# Side-chain swaps in an antibody Fv against a cyanophage Pam3 gp18 protein

The starting design is an antibody Fv modelled across the strands and adjoining loops of its target, the cyanophage baseplate Pam3 plug gp18 domain-containing protein.

Target: MAKTVYQIPLDAAGQTIQAMIGSVQYQLTVQWRKFSGWVLDIASTDGTALVSGIPLVTGVDLLGQYGYLGIGGSLLMATNADPDAVPTYENLGTTSNLYFVVTS

Starting design: VH: QLQLQESGPGLVKPSETLTLTCTVSGGSISEYMVQWVWIRQPPGKGLEWIGHILSSGYSYYNPSLKSRVTVSVDTSKNQFSLKLNSVAATDTALYYCARDDLLSRDEDSVIWGQGTLVTVSS VL: QSALTQPASVSGSPGQSITISCTGTSSFSLDHKPVSWYQQHPGKAPELMIYKNNKLASGVSDRFSGSKSGNTASLTISGLQAEDEADYYCSSYGKRSGLVFGGGTKLTVL

Predicted complex (target, then binder):
Amino acid sequence: MAKTVYQIPLDAAGQTIQAMIGSVQYQLTVQWRKFSGWVLDIASTDGTALVSGIPLVTGVDLLGQYGYLGIGGSLLMATNADPDAVPTYENLGTTSNLYFVVTS
Amino acid sequence: QLQLQESGPGLVKPSETLTLTCTVSGGSISEYMVQWVWIRQPPGKGLEWIGHILSSGYSYYNPSLKSRVTVSVDTSKNQFSLKLNSVAATDTALYYCARDDLLSRDEDSVIWGQGTLVTVSS
Amino acid sequence: QSALTQPASVSGSPGQSITISCTGTSSFSLDHKPVSWYQQHPGKAPELMIYKNNKLASGVSDRFSGSKSGNTASLTISGLQAEDEADYYCSSYGKRSGLVFGGGTKLTVL
């Protein structure tokens, strides 16, 4: 099984972007929350909410509990920073980056 | 053991396009969560990151070179390539390819090729 | 323009200790970022000396050590030897995990 890695570009700011995940385009909203850190909401392109409040943490598939959405891959945070593996406010889009992995 | 080898012309004329290829052996260019990197070093000067590419074709470039550079991947040949358009004497450098692990910062996270000298001269 | 600042040159006598600094800017901090150090002899590819700020690479003499405090990383070489004469580069990561290199430091052993 081959795995193909895509990067979903983010910056260290609240943002809403359009992103292709697999063959489907989604609206992604990323916000910093004081006690939760960086948080991701996923919506369809018309703004209909699909899932809200996903913490951008390393070490897990961020879509792991949302298989019913049929998104067709894994969503991963990777930080090549220090061993504490939790994105900081400042390092989103530099050393902490969001990736989508498709298995074919 | 994974190895990277640069290949391409040693001499390129000004205003032409430089094309270099990096061949990956002992590993796969589709390796999980790695990026494939081009770096250069002009004579007597420091190391300069040119850009990198993921197995999907997603690439990111040094802003100072972005208008002239394209990096591509060919998974069937286990290779990735650099194109630098409209070269000038200032593009004379040693060019390195590298593999960079996205998940680990251990000592083998970055693996360098051997480097190839490219001279831009009339 | 490099986001990491190194002195252009450093010198020392055999047996001495020297330190090479690597400092980020106000807009690019090394805080919470991994720093690597590379040694480069003339005509050769860079070789990894230190990774993860302070970890010694396999086969590298323990005369080499690294440290980082906030926005400044340091490479220290004790017991200088003639073969330590080389260029030294610090490296870390910038936007989109792009590699960032310092401008390099030429070490001369007198």
């Amino acid at each position: 099984m081959a795995k193909t890695v895509y990067q979903i570009p983010l910056d260290a700011a609240g943002q809403t972007i359009q992103a292709m995940i697999g063959s489907v385009q989604y609206q992604l909203t990323v916000q910093w929350r004081k006690f939760s850190g960086w948080v991701l909401d996923i919506a369809s392109t018309d703004g209909t909410a699909l899932v809200s409040g996903i913490p951008l943490v390393t070490g897990v598939d961020l879509l792991g509990q949302y298989g019913y959405l049929g998104i067709g891959g894994s969503l991963l945070m990777a930080t090549n920073a220090d061993p504490d593996a939790v994105p900081t406010y400042e390092n989103l889009g530099t050393t902490s980056n969001l990736y989508f992995v498709v298995t074919s | 053991q994974l190895q990277l080898q640069e290949s391409g012309p040693g001499l390129v004329k000004p205003s032409e396009t430089l094309t270099l290829t990096c061949t990956v052996s002992g590993g796969s260019i589709s390796e999980y969560m790695v990026q494939w990197v081009w770096i250069r070093q002009p004579p007597g000067k420091g190391l300069e990151w040119i850009g990198h590419i993921l197995s999907s074709g997603y690439s990111y470039y040094n802003p100072s070179l972005k208008s002239r550079v394209t990096v591509s991947v060919d998974t069937s040949k286990n290779q990735f390539s650099l194109k630098l358009n409209s070269v000038a004497a200032t593009d004379t450098a040693l060019y390195y390819c590298a593999r960079d692990d996205l998940l680990s910062r251990d000592e083998d996270s970055v693996i360098w090729g051997q480097g190839t000298l490219v001279t831009v001269s009339s | 323009q490099s986001a990491l600042t190194q002195p252009a040159s450093v010198s020392g006598s055999p047996g001495q200790s020297i330190t090479i600094s690597c400092t980020g800017t106000s807009s690019f901090s090394l805080d919470h970022k991994p720093v690597s150090w590379y040694q480069q002899h003339p005509g050769k590819a860079p070789e990894l000396m230190i990774y993860k700020n302070n970890k010694l690479a396999s086969g590298v003499s323990d005369r080499f050590s690294g440290s980082k405090s906030g926005n400044t990383a340091s490479l220290t070489i004790s017991g200088l030897q003639a073969e330590d004469e080389a260029d030294y580069y610090c490296s870390s990561y910038g936007k989109r995990s792009g590699l960032v290199f310092g401008g390099g430091t030429k070490l001369t052993v007198l």

All structures and binding effects described here are computed, not measured. Binder residues are marked VH or VL, and unmarked residues belong to the target. Numbering is sequential along each chain and follows no antibody scheme.

VH covers the strands, with VH Y32, VH M33, VH L54 and VH L102 lying on a largely hydrophobic patch that includes V5, L76, Y99 and V101. VL faces more polar loops, where CDR-L3 hydrogen-bonds to the backbone of G93 and T94 and forms salt bridges with D11. Each round edits the working design, meaning the best one so far.

## 1. VH Q35P and VL S97G

VH Q35 has no steady target contact, while VL S97 hydrogen-bonds to N80, N97 and the T94 backbone. The pair is flagged for a large predicted affinity loss, and the starting design stays.

The variant cannot be placed reliably on the target. Proline may distort the backbone at the base of CDR-H1, but the two effects cannot be separated.

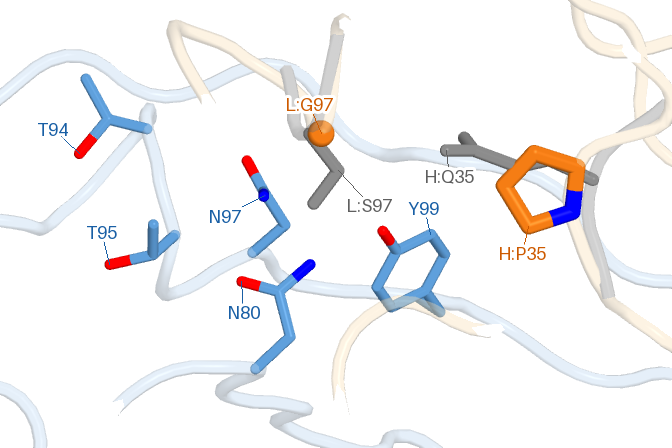
VL S97G and VH Q35P are overlaid on the earlier pose near N80, T94 and N97, with old side chains gray, new ones orange and target residues blue. Here and below, any dashes link polar atoms that lie close in one sampled model; the discussion ignores those that don't recur across predictions.

## 2. VH S55N and VH Y60D

In CDR-H2, VH S55 hydrogen-bonds to the V5 backbone, and VH Y60 makes no lasting contact. The variant's affinity is estimated to be higher, and it becomes the working design.

VH N55 bonds to the backbone of both K3 and V5, suggesting that the longer amide spans this strand better. VH D60 stays uninvolved. Elsewhere, VH Y32 gains V5 and VL H32 bonds to N91, while VL R96 loses polar contacts, including its D11 salt bridge.

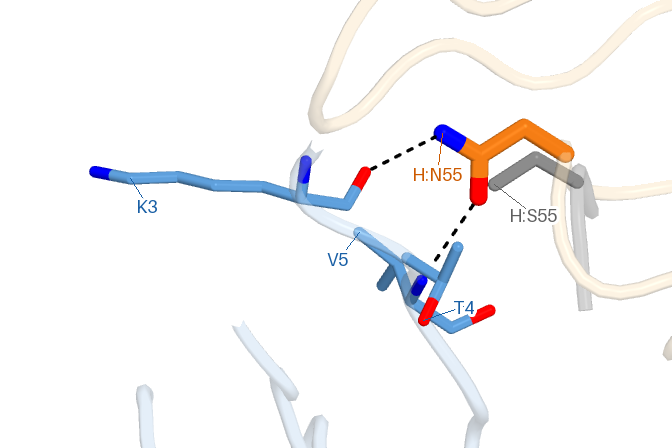
VH S55N is shown beside K3, T4 and V5.

## 3. VH Y58L and VL G94Q

VH Y58 rests against Q7, and VL G94 grazes G93 and T94. Placed in the working design, these swaps shift predicted binding very unfavorably and are dropped.

No dependable pose emerges. Leucine may cover Q7 less well than a flat ring, or CDR-L3 may need glycine's flexibility.

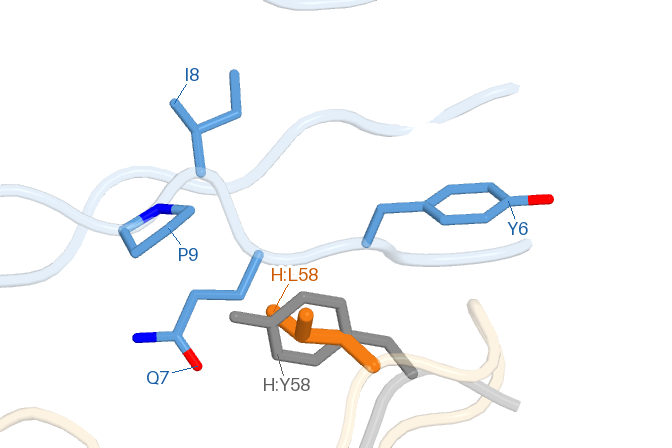
VH Y58L is overlaid on the earlier pose near Y6, Q7 and P9.

## 4. VH S56G and VH L102D

VH S56 bonds to the V5 backbone and touches Y6, while VH L102 in CDR-H3 leans on Y99. The variant seems, by prediction, to bind far less strongly than the working design, which stands.

Its placement is uncertain. Glycine removes a hydrogen-bonding hydroxyl and aspartate would bring a charge against an aromatic ring, so either could be costly.

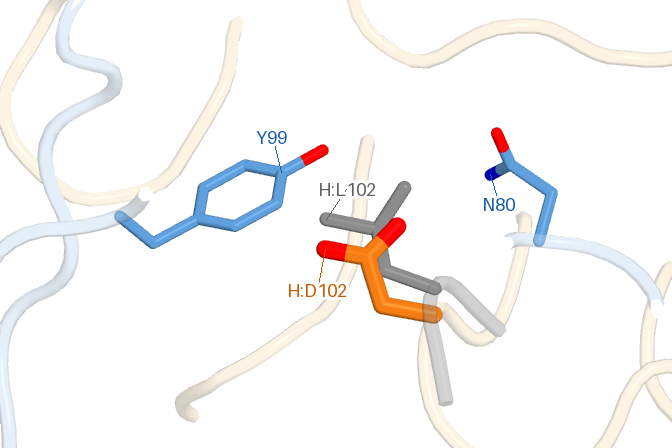
VH L102D is overlaid on the earlier pose near N80 and Y99.

## 5. VH S56I and VL P34V

VH S56, the partner of V5 and Y6, now changes alongside VL P34, which contacts A81 and T95. Predicted affinity is diminished, and neither swap is kept.

VH I56 only brushes T4, and VL V34 keeps T95 but loses A81. VH L54 also loses Y6, and VH N55 its bond to K3. The serine hydroxyl may help hold CDR-H2 against the strand.

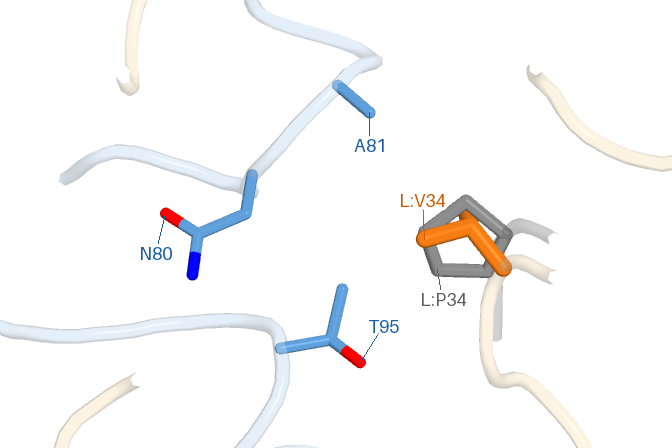
VL P34V is shown with N80, A81 and T95.

## 6. VH L54M and VL Y93S

VH L54 sits among V5, Y6 and Y99, and VL Y93 lies against N80 and T95. When these swaps are introduced, modelled binding is greatly weakened, so both are discarded.

The complex has no well-defined arrangement. Methionine stays hydrophobic but changes shape, while serine probably leaves a gap where the ring was.

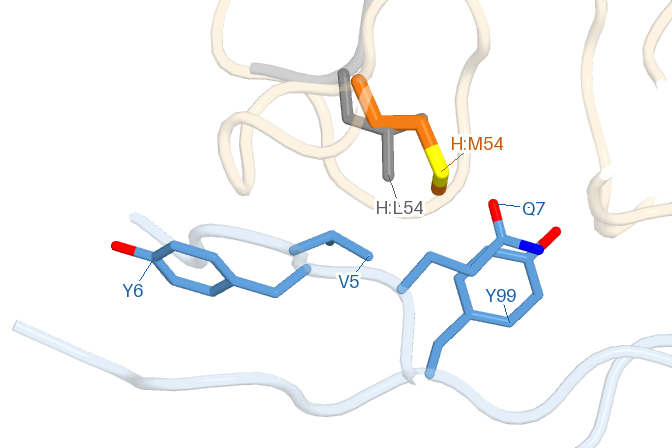
VH L54M is overlaid on the earlier pose near V5, Y6 and Y99.

## 7. VH L54Q and VH S56H

Both original residues engage V5 and Y6, and VH L54 also reaches Y99. The prediction flags a large affinity loss, and the working design is unchanged.

New contacts cannot be assigned with confidence. A polar amide plausibly suits the hydrophobic patch poorly, and histidine may be too bulky to replace serine.

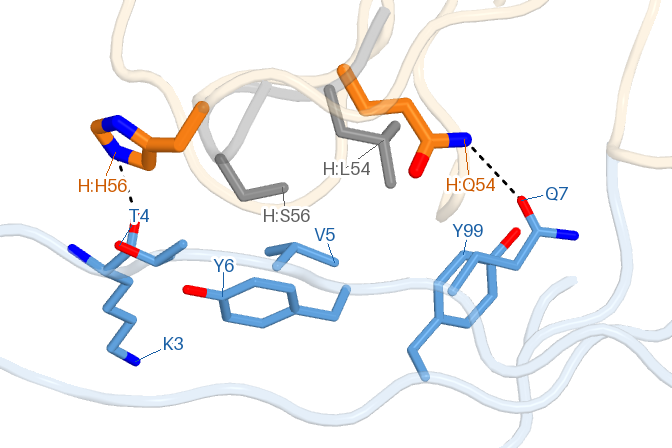
VH L54Q and VH S56H are shown with V5, Y6, Q7 and Y99.

## 8. VH L54D and VH Y58H

These swaps replace the leucine on V5, Y6 and Y99 and the tyrosine on Q7. Affinity is estimated to be far lower than that of the working design, and the pair is rejected.

Again no reliable pose is found. Burying a carboxylate on this patch is probably costly, though the smaller ring at VH 58 may contribute.

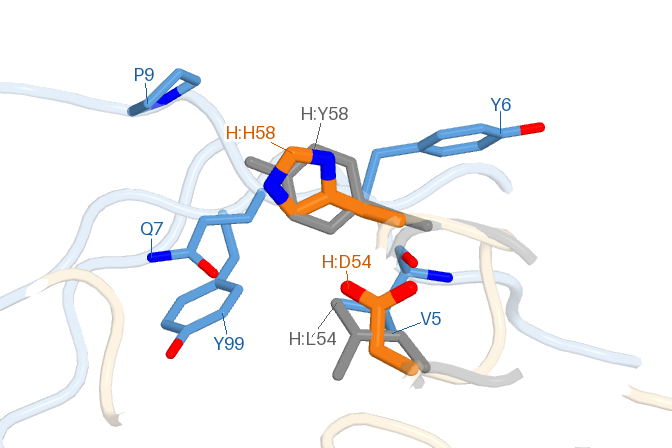
VH L54D and VH Y58H are overlaid on the earlier pose near V5, Q7 and Y99.

## 9. VH D108N and VL K33F

VH D108 has no stable target contact, and VL K33 in CDR-L1 lies along T94 and T95. Together the swaps shift computed binding favorably, and both enter the working design.

VL F33 keeps both threonines and adds N91, so a ring may cover this loop better than a flexible lysine. VL H32 loses its contacts with T88 and N91. VH N108 remains off the target, but VH R105 gains a salt bridge with D84, perhaps helped by the removal of a nearby negative charge.

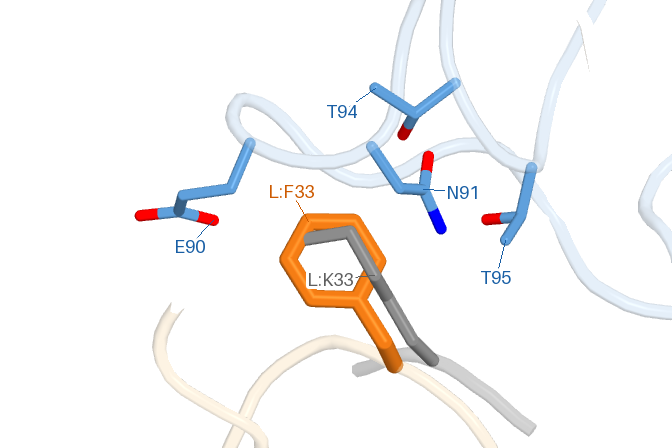
VL K33F is shown with E90, N91, T94 and T95.

## 10. VH M33N and VH N55D

VH M33 nestles against V5, L76 and Y99, and VH N55 bonds to the K3 and V5 backbone. In the model, the variant appears to bind much less strongly, and it is set aside.

Its pose is unresolved. Asparagine offers less hydrophobic surface than methionine, and the aspartate side chain cannot donate hydrogen bonds to backbone carbonyls. Either could explain the loss.

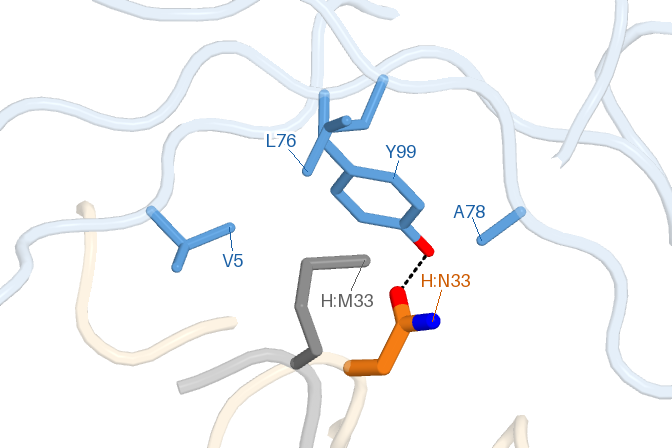
VH M33N is shown with V5, L76, A78 and Y99.

## 11. VH Y58S, VL G94F and VL S97D

VH Y58 contacts Q7, VL G94 skims T94 and T95, and VL S97 bonds to N80, N97 and T94. Predicted affinity is sharply diminished, and none of the swaps is retained.

VH S58 scarcely reaches Y6 and Q7, and neither new VL residue holds a contact. VH R105 loses P83 and D84, and VL K52 its packing against D82. Added bulk and charge may push CDR-L3 off the target.

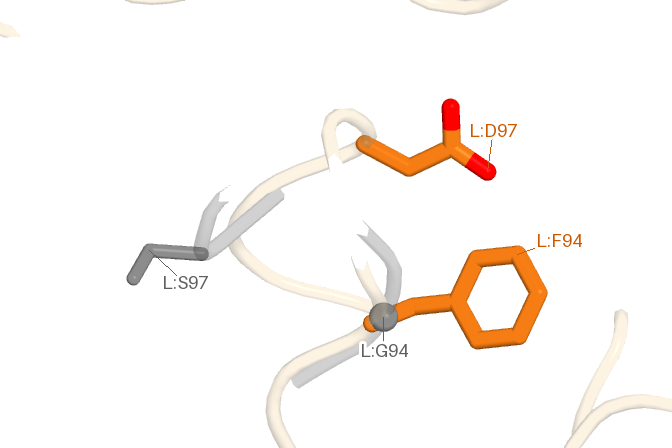
VL S97D and VL G94F are shown with the old binder overlaid on the new pose and no target residue close enough to draw.

## 12. VL S29N, VL R96Q and VL S97G

VL S29 makes no steady contact, VL R96 touches Q7 and pairs with the G93 backbone, and VL S97 bonds to N80, N97 and T94. With these swaps introduced, predicted binding is improved, and all three carry forward.

VL Q96 keeps the G93 bond, hydrogen-bonds to Q7 and the L10 backbone, and rests on P9. VL G97 retains only the main-chain bond to T94, and VL N29 stays uninvolved. Glutamine's amide, both donor and acceptor, may more than offset the lost serine bonds.

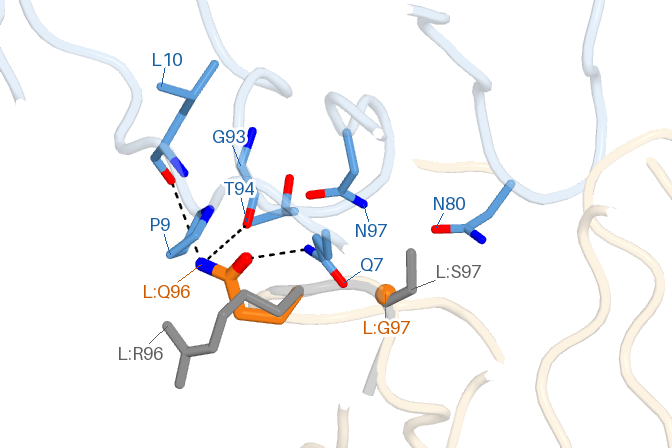
VL R96Q and VL S97G are shown with Q7, P9, L10, G93 and T94.

## 13. VH Y32F, VL P34E and VL Q96R

VH Y32 covers K3, V5 and V101, VL P34 meets A81 and T95, and VL Q96 engages Q7, P9, L10 and G93. The set is flagged for a predicted affinity loss and is not adopted.

VH F32 adds L76, but VL E34 loses T95 and VL R96 lacks the L10 bond. The salt bridges from VH R105 to D84 and VL K52 to D82 also disappear, possibly because glutamate brings negative charge near this acidic loop.

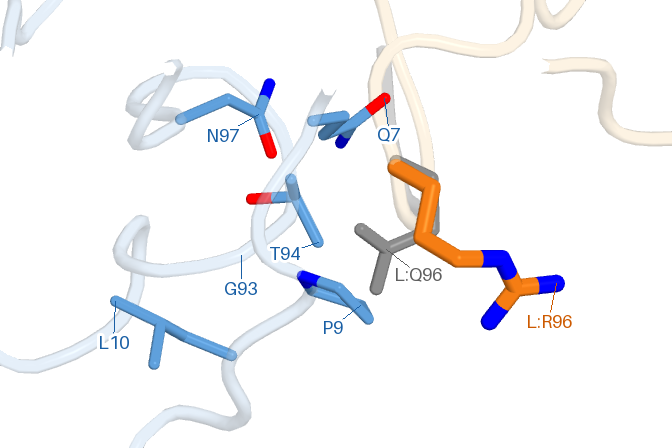
VL Q96R is shown with Q7, P9, L10 and G93.

## 14. VH Y32F and VH N55S

VH Y32 lies over K3, V5 and V101, while VH N55 bonds to the K3 and V5 backbone. Estimated affinity is far lower than that of the working design, which remains in place.

The variant has no trustworthy pose. Losing the K3 bond may matter, but the starting design also has serine at VH 55, so the contacts do not explain the size of the drop.

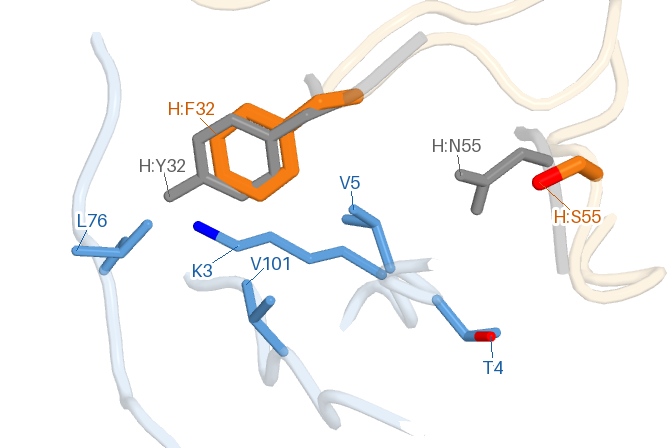
VH Y32F and VH N55S are shown with K3, V5, L76 and V101.

## 15. VL F33Y and VL K52P

VL F33 contacts N91 and T94, and VL K52 in CDR-L2 forms a salt bridge with D82. The swaps shift modelled binding unfavorably and are left out.

VL Y33 keeps only T94. VL P52 touches A81 and D82 but cannot pair with the charge, a likely contributor to the loss.

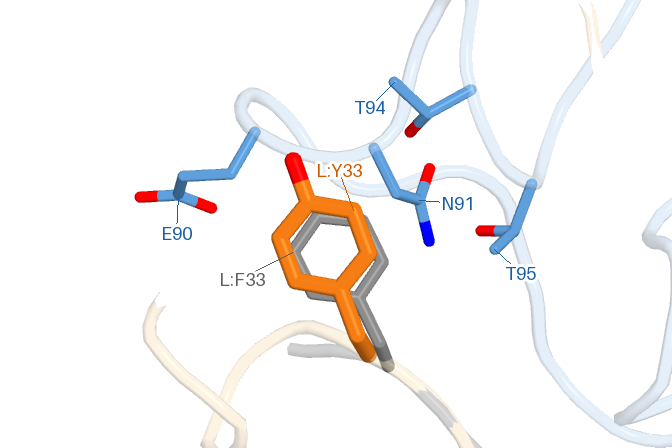
VL F33Y is shown with E90, N91, T94 and T95.

## The resulting design and what the target favors

The best design is the one from round 12, predicted to bind far better than the start and modelled with a confident interface. It carries VH S55N, VH Y60D, VH D108N, VL S29N, VL K33F, VL R96Q and VL S97G.

Final design: VH: QLQLQESGPGLVKPSETLTLTCTVSGGSISEYMVQWVWIRQPPGKGLEWIGHILNSGYSDYNPSLKSRVTVSVDTSKNQFSLKLNSVAATDTALYYCARDDLLSRDENSVIWGQGTLVTVSS VL: QSALTQPASVSGSPGQSITISCTGTSSFNLDHFPVSWYQQHPGKAPELMIYKNNKLASGVSDRFSGSKSGNTASLTISGLQAEDEADYYCSSYGKQGGLVFGGGTKLTVL

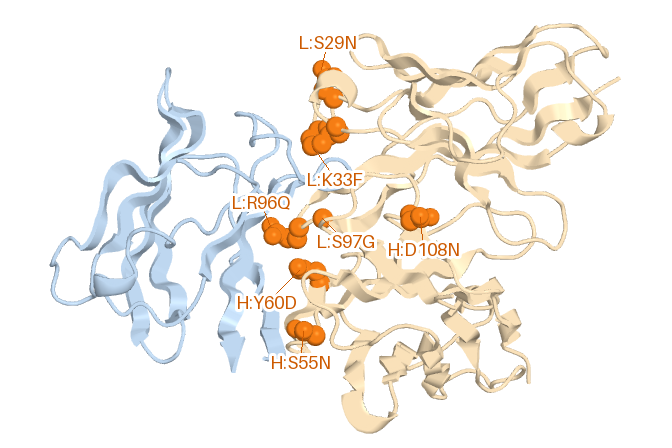
The final complex shows the target in pale blue and the binder in pale orange, with side chains that differ from the start as orange spheres.

Because no swap is tested alone, the preferences at individual positions are inferences. On the strands, the predictions favor hydrophobic cover around V5, Y99 and V101 from VH Y32, VH M33, VH L54 and VH L102. Beside these, they favor asparagine at VH 55 and serine at VH 56 to bond to the target backbone, and tyrosine at VH 58 against Q7.

On the loops, they favor phenylalanine at VL 33, proline at VL 34 and tyrosine at VL 93 for packing around T94 and T95, with glutamine at VL 96 bonding to Q7 and L10. Glycine suits VL 94, and a small neutral residue suits VL 97. Positive charges at VH 105, VL 52 and VL 95 pair with D84, D82 and D11, respectively.

The predictions disfavor polar or acidic replacements on the hydrophobic patch, loss of the VH 56 hydroxyl, bulk at VL 94, and negative charge near the loop running from N80 to D84.